# Side-chain replacements in a nanobody against a Corynebacterium acyltransferase

The site on this Corynebacterium acyltransferase posed a mixed chemical problem. Its many aspartates and glutamates, costly to strip of water, lay among arginines and exposed hydrophobic side chains, and a 123-residue nanobody had to accommodate all three. Every structure and effect on binding described here came from computation rather than measurement.

Target sequence: MSHFVEVKQLKDMSALELHEVYKLRVGIFVNEQNTAYEEVDEIDALETTRHILIWNSPEKKEILGNIRVYEDEVEGKDVMRLGRVCVTEAERGTGLSKEMMQYTINWADETYPDKDLVLDARTPLVGWYEKFGFRQIAPEYPFADITLTPMMKLH

Starting nanobody: QVQLVESGGGLVQAGGSLRLSCAASESLSSYDRYGWFRQAPGPEREFVATILSSADVTYYRNSVKGRFTISRDNAKNTVYLQMNNMKPEDTAVYYCAAIRNPAARSARLFPYWGQGTQVTVSS

The predicted pose of the binder on its target:
Amino acid sequence: MSHFVEVKQLKDMSALELHEVYKLRVGIFVNEQNTAYEEVDEIDALETTRHILIWNSPEKKEILGNIRVYEDEVEGKDVMRLGRVCVTEAERGTGLSKEMMQYTINWADETYPDKDLVLDARTPLVGWYEKFGFRQIAPEYPFADITLTPMMKLH
Amino acid sequence: QVQLVESGGGLVQAGGSLRLSCAASESLSSYDRYGWFRQAPGPEREFVATILSSADVTYYRNSVKGRFTISRDNAKNTVYLQMNNMKPEDTAVYYCAAIRNPAARSARLFPYWGQGTQVTVSS
């Protein structure tokens, strides 16, 4: 794959990089999916938050995909939480989402070897996350017009 | 941003009960998840319980499960923590917090906090 991958804190992005990241996320989660949660939030700026960014090239003219990873807690244990998982519409069906997720898992396992990974998946996507070793850990729950399923991948 | 005001703290004997209240300055629906956290002497606030504003979806720290119950009354813009069969290790300052995120659990993620209310459990 000729894509360019970066892992950055929010504060280390240039203004134009941040613009591309938020254009991607707002375009997908707000405009396309109409999800009723606060898209740009304080979690983006936390010191523990890392943004895994997939660029079209080292010149970073176009962002292709994004995941954010940050510290959270499940039943008193420290975990790493994934969120904002997306790729551009043009990259759907190309295998980029799979490559991005596998990169993120490998990165997290190396960087935080003692922490399990968690996410609250949109319920129709549970089967996709299961392919990476995530398993449901709590009942699905409604949130706005969608249903979310808490999942965990053991380290 | 929301103001959160805790009340109901105090001194209780081991085995006793207390009910904490958290009054929000705006509709509970303005945020996605409310939580109770506590801090004993030390730098970190620990998770106790959370509840969604839009559904009766609750999560508890294992050490309080079966003893504590989080609840809410959206008409009164209030979140509650019913604490039963209290133990000396429950002694802490208890904080109410809110976030616009349905998944967050850790104190480190919550941006909006009340001032706290002291709970002391004597043996």

Residues were numbered sequentially along each chain, without an antibody scheme. Each mutant was made from the parent, meaning the best design at that point. Initially, CDR3 supplied most of the interface, while D32 of CDR1 met target F143, and L52 and V57 of CDR2 met target Y141.

## 1. S106P

S106P sharply decreased predicted affinity. In the parent, this CDR3 serine lay against target D72 and shared a backbone hydrogen bond with it. The mutant could not be placed reliably on the target, possibly because proline restricts the backbone and lacks an amide hydrogen.

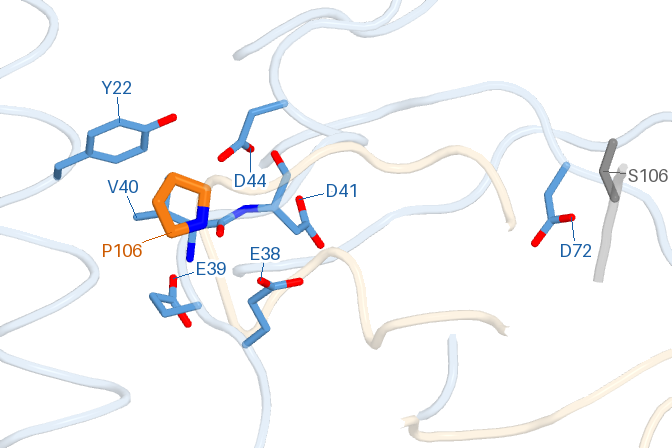
S106P laid onto the parent's pose with target D41, D44 and D72; the old side chain is gray, the new one orange and target residues blue. Only one of the repeated predictions is pictured each time, with dashes for its possible hydrogen bonds; the description keeps to bonds found in a majority of the models.

## 2. D32Y+N101D+S106T

D32Y+N101D+S106T underperformed badly in silico. Binder Y32 added contacts with target A36 and Y37, and T106 kept the backbone bond to target D72. Binder D101 hydrogen-bonded to target Y70 but brought a negative charge near target D41. Binder P102 also lost its hold on target L148 and its bond to Y141, and binder R108 its salt bridge to target D78. Repulsion and these losses may have outweighed the gains, although no replacement was isolated.

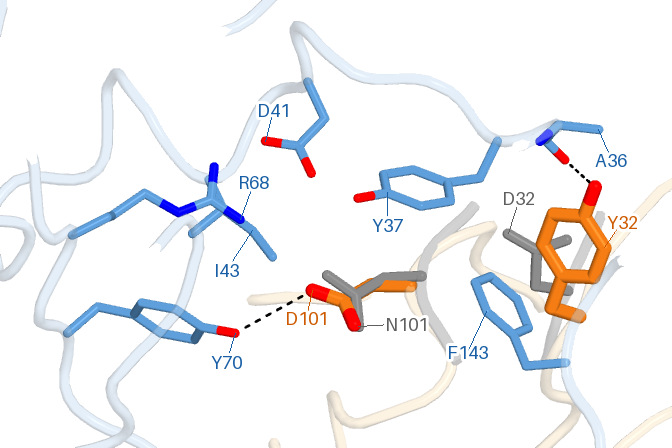
N101D and D32Y with target A36, Y37, D41, Y70 and F143.

## 3. R100G+A103S+R105Q

With R100G+A103S+R105Q, the modelled interaction became much weaker. In the parent's CDR3, R100 formed a salt bridge with target E38, A103 rested on target R81 and D120, and R105 made a backbone hydrogen bond to target D72. No dependable binding geometry emerged, so contacts could not identify the cause.

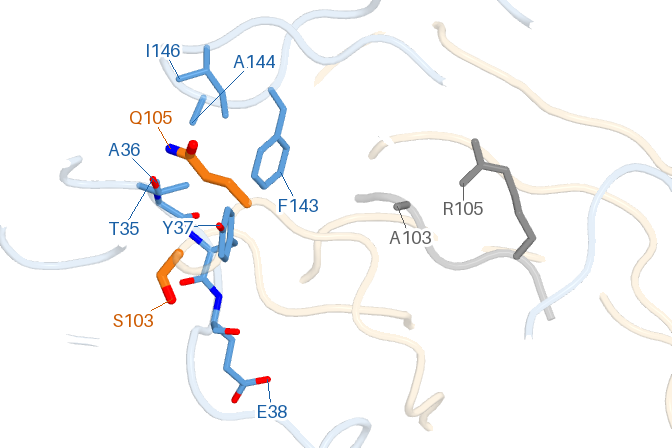
R105Q and A103S laid onto the parent's pose, with target Y37, E38 and F143.

## 4. S106G

S106G was predicted to destabilize the complex severely. Glycine removed the side chain beside target D72, and the binding mode became uncertain. Since both rigid proline and flexible glycine fared poorly, serine probably offered a useful combination of local contact and backbone preference.

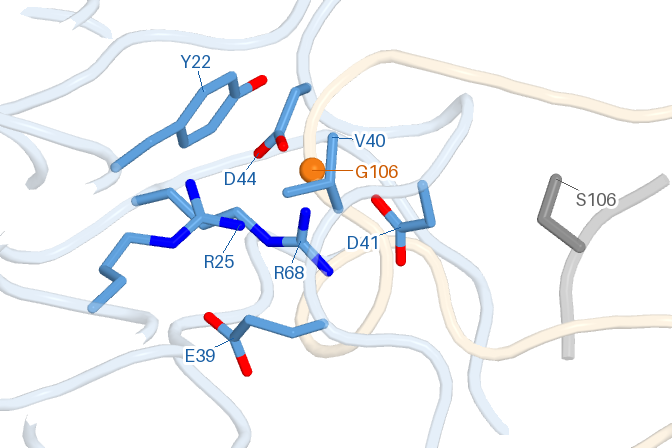
S106G superimposed on the parent's pose, with target D41, D44 and R68.

## 5. L109I

L109I left predicted affinity essentially unchanged and was not retained. Like leucine, isoleucine at this CDR3 position sat against target I43, Y70 and D72, while binder N101 gained contact with target I43. The patch apparently accepted either aliphatic shape.

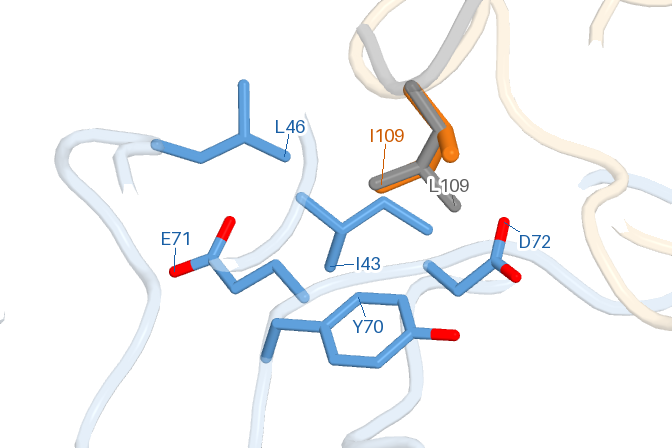
L109I with target I43, Y70 and D72.

## 6. R105D+R108F+L109I

R105D+R108F+L109I greatly underperformed the parent in silico. No trustworthy complex was obtained, but phenylalanine could not have preserved the salt bridges from binder R108 to target E71 and D78. Aspartate at 105 also introduced an acid where the parent bonded to target D72. Because L109I alone was tolerated, the other two replacements were the likelier causes.

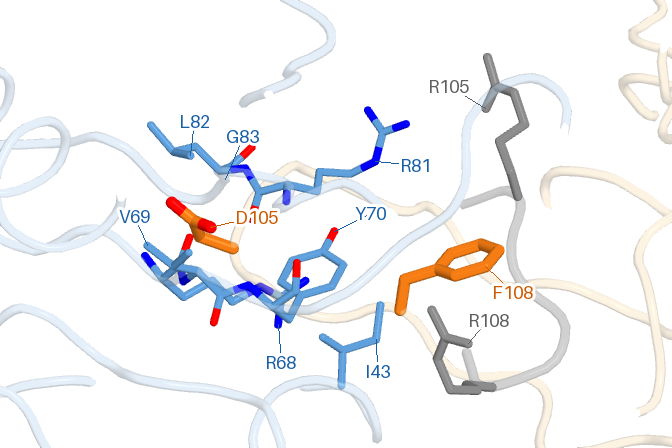
R105D and R108F laid onto the parent's pose, with target I43, R68, Y70 and R81.

## 7. R108S

R108S made little difference to the modelled interaction, and the parent was kept. Serine gave up the salt bridges to target E71 and D78 and only grazed target L46. Those ion pairs apparently contributed little overall, perhaps because desolvation offset their attraction.

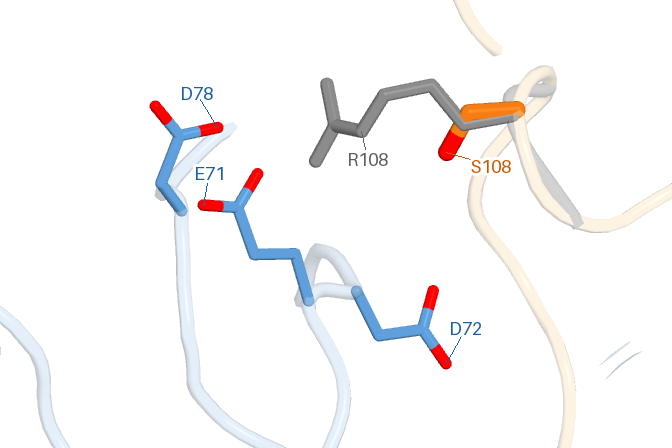
R108S with target E71, D72 and D78.

## 8. R100N+A103S+Y112R

R100N+A103S+Y112R increased predicted affinity, and this CDR3 mutant became the parent. N100 stayed against target E38 without the former salt bridge. S103 preserved alanine's contacts with target R81 and D120 and added a backbone hydrogen bond to R81. Whereas Y112 had lacked a consistent partner, R112 formed a salt bridge with target E42. Binder R105 also reached target E73. Relocating the positive charge may have helped, but the three contributions could not be separated.

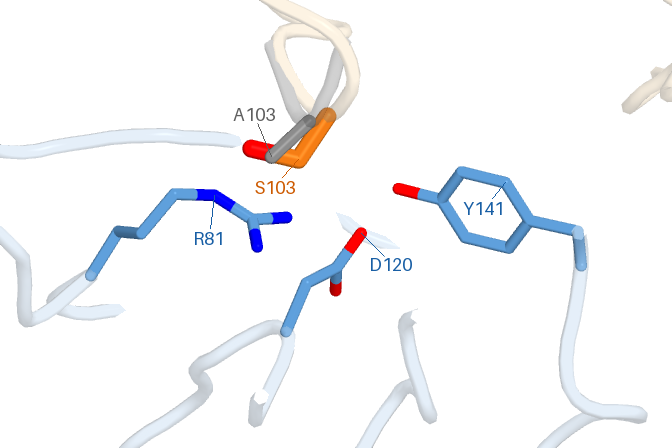
A103S with target R81, D120 and Y141.

## 9. N100Y

N100Y made the modelled interaction far weaker. Asparagine had fitted against target E38, whereas the tyrosine mutant had no well-defined placement. Since the longer arginine had been accommodated here, the rigid, bulky ring was a more plausible problem than length.

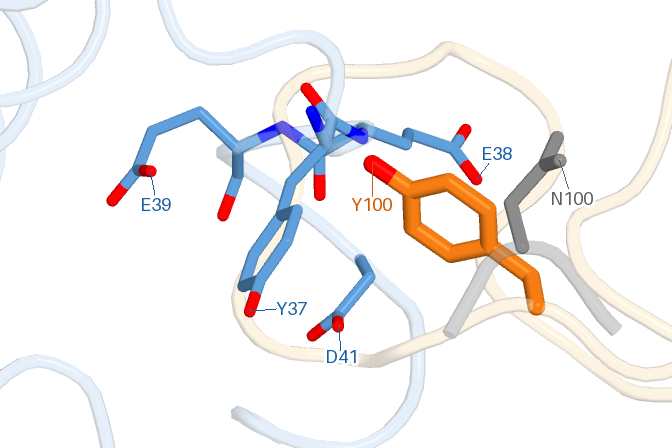
N100Y laid onto the parent's pose, with target Y37, E38, E39 and D41.

## 10. L52H+V57A+N100Y

Predicted affinity decreased steeply with L52H+V57A+N100Y. The two CDR2 residues that had covered target Y141 became more polar and smaller, respectively, and the complex could not be modelled with confidence. N100Y alone had been similarly damaging, so the effect of the CDR2 replacements remained unknown.

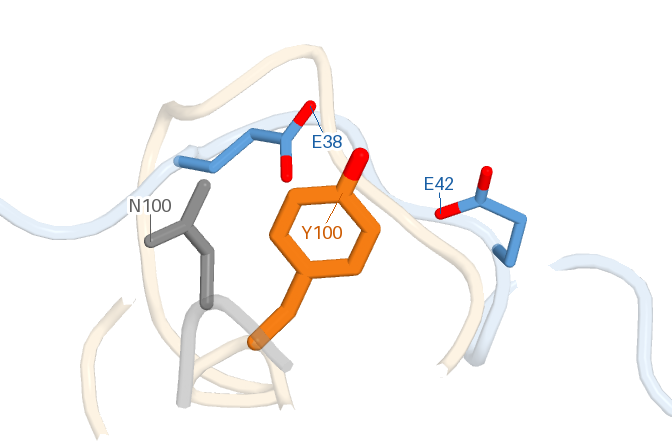
N100Y superimposed on the parent's pose, with target E38 and E42.

## 11. Y59D

Y59D was predicted to stabilize the complex and was carried forward. This CDR2 tyrosine had only brushed target A138, Y141 and P150, and aspartate made no persistent contact. The new interactions arose in the binder's framework: F47 and K65 settled against target E75, and N62 formed a hydrogen bond with it, backbone to backbone. Removing the ring may have let the framework approach this target loop, although the contacts of D59 itself did not explain the gain.

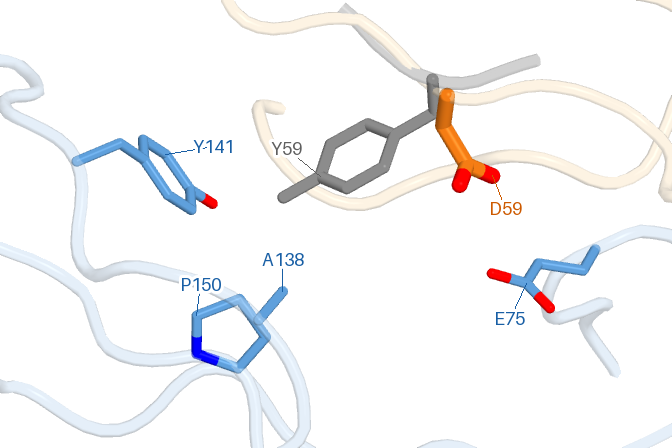
Y59D with target E75, A138, Y141 and P150.

## 12. P111G

P111G performed about as well as the parent in silico and was not adopted. The CDR3 proline's contact with target E42 disappeared, as did the salt bridge from binder R112 to the same glutamate. Neither seemed essential, which cautioned against crediting that bridge alone for the gain in mutant 8.

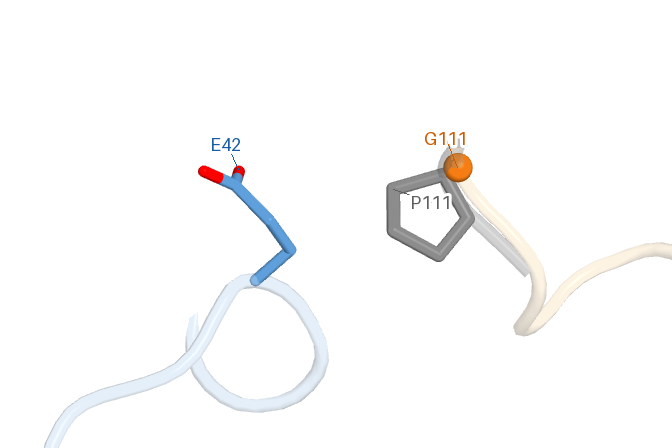
P111G with target E42.

## 13. R105Q

R105Q strengthened the modelled interaction, giving a new parent. Arginine had placed a positive charge near target R81. Glutamine removed that charge, kept the backbone bond to target D72 and the contact with E73, and hydrogen-bonded to the backbone of target E75. These changes probably outweighed the loss of backbone bonds from binder P102 and S103 to target Y141 and R81, and of S103's close contact with target D120.

With A103S and R105Q both now accommodated, R100G became the main suspect in mutant 3, although the backgrounds differed.

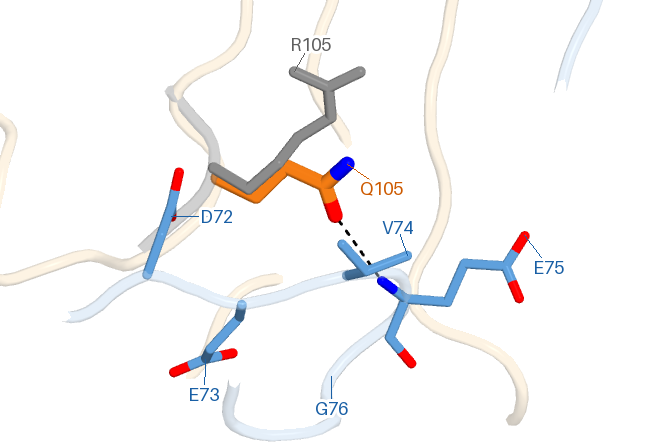
R105Q with target D72, E73 and E75.

## 14. S103Y

S103Y had no appreciable effect on predicted affinity, so serine stayed. In this parent, serine only skimmed the target, while tyrosine restored close contact with target R81 and D120 and the backbone bond to R81. There was evidently room for a ring, but the added contacts brought no net benefit.

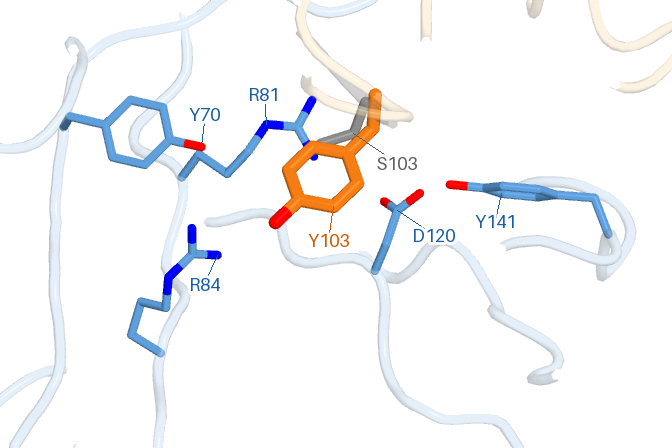
S103Y with target Y70, R81, D120 and Y141.

## 15. P102S+A104S+S106E

P102S+A104S+S106E was predicted to destabilize the complex substantially. Binder P102 had nestled against target F143 and L148, A104 had scarcely reached target D72, and S106 had engaged target D72 and E73. The mutant's orientation was unresolved. Lost hydrophobic contact and a new carboxylate beside two target acids were both plausible causes.

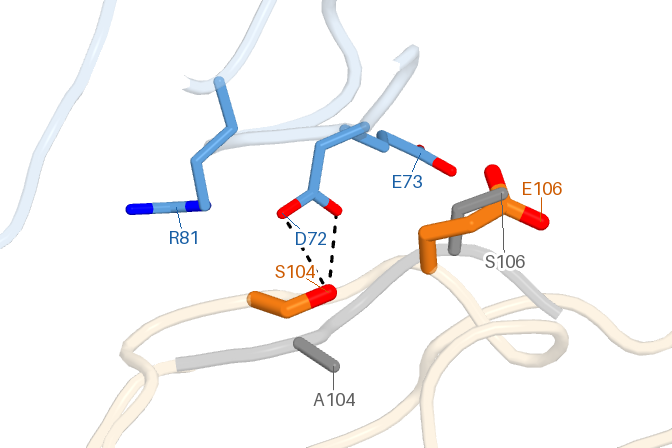
S106E and A104S with target D72, E73 and R81.

## 16. R108W

R108W underperformed by a wide margin in silico. Arginine had formed a salt bridge with target E71, whereas tryptophan found no stable partner and the nanobody shifted. Binder R61 lost contact with target G76, Q105 its bond to target E75, and L109 its contact with target I43. Because serine had been tolerated in an earlier parent, aromatic bulk was a likelier cause than lost charge, consistent with the phenylalanine in mutant 6.

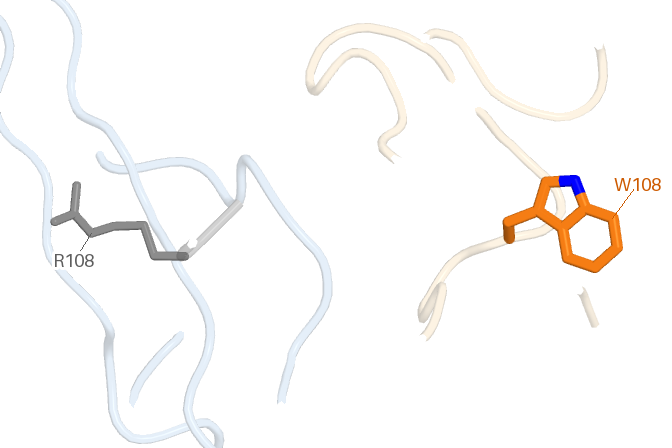
R108W, with the parent laid onto the mutant's pose.

## The final design and what the predictions favored

The best design was mutant 13, which carried Y59D+R100N+A103S+R105Q+Y112R. It far outperformed the starting nanobody in silico, and its interface was predicted with confidence.

Final sequence: QVQLVESGGGLVQAGGSLRLSCAASESLSSYDRYGWFRQAPGPEREFVATILSSADVTDYRNSVKGRFTISRDNAKNTVYLQMNNMKPEDTAVYYCAAINNPSAQSARLFPRWGQGTQVTVSS

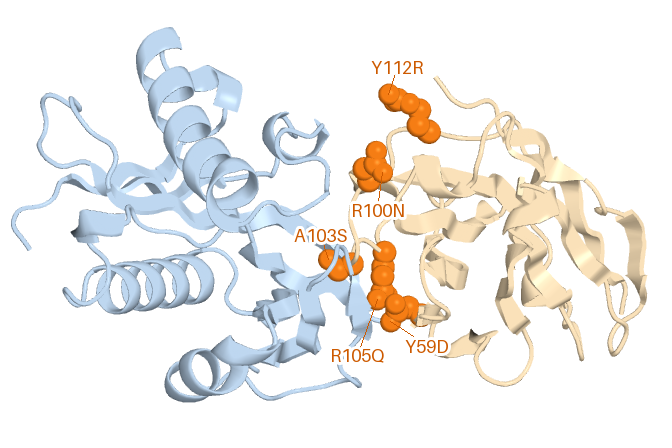
The final complex, with the target pale blue, the binder pale orange and side chains that differ from the start as orange spheres.

The predictions favored a CDR3 that met the target strand around D72 with neutral polar residues: serine at 106 and glutamine at 105, which avoided a like charge near target R81. Hydrophobic contacts flanked this pair, with leucine or isoleucine at 109 on target I43 and Y70, and P102 on target F143 and L148. Binder L52 and V57 covered target Y141, though they, like P102, were never replaced alone. Aspartate was preferred over tyrosine at 59, accompanied by framework contacts with target E75. Binder N100, S103 and R112 were favored as a group, while positions 103 and 111 tolerated change.

The predictions disfavored proline or glycine at binder position 106 and bulky aromatic rings at 100 or 108. Despite the acidic surface, individual salt bridges were often dispensable, and side chains that preserved the fit of CDR3 appeared to matter more than positive charge.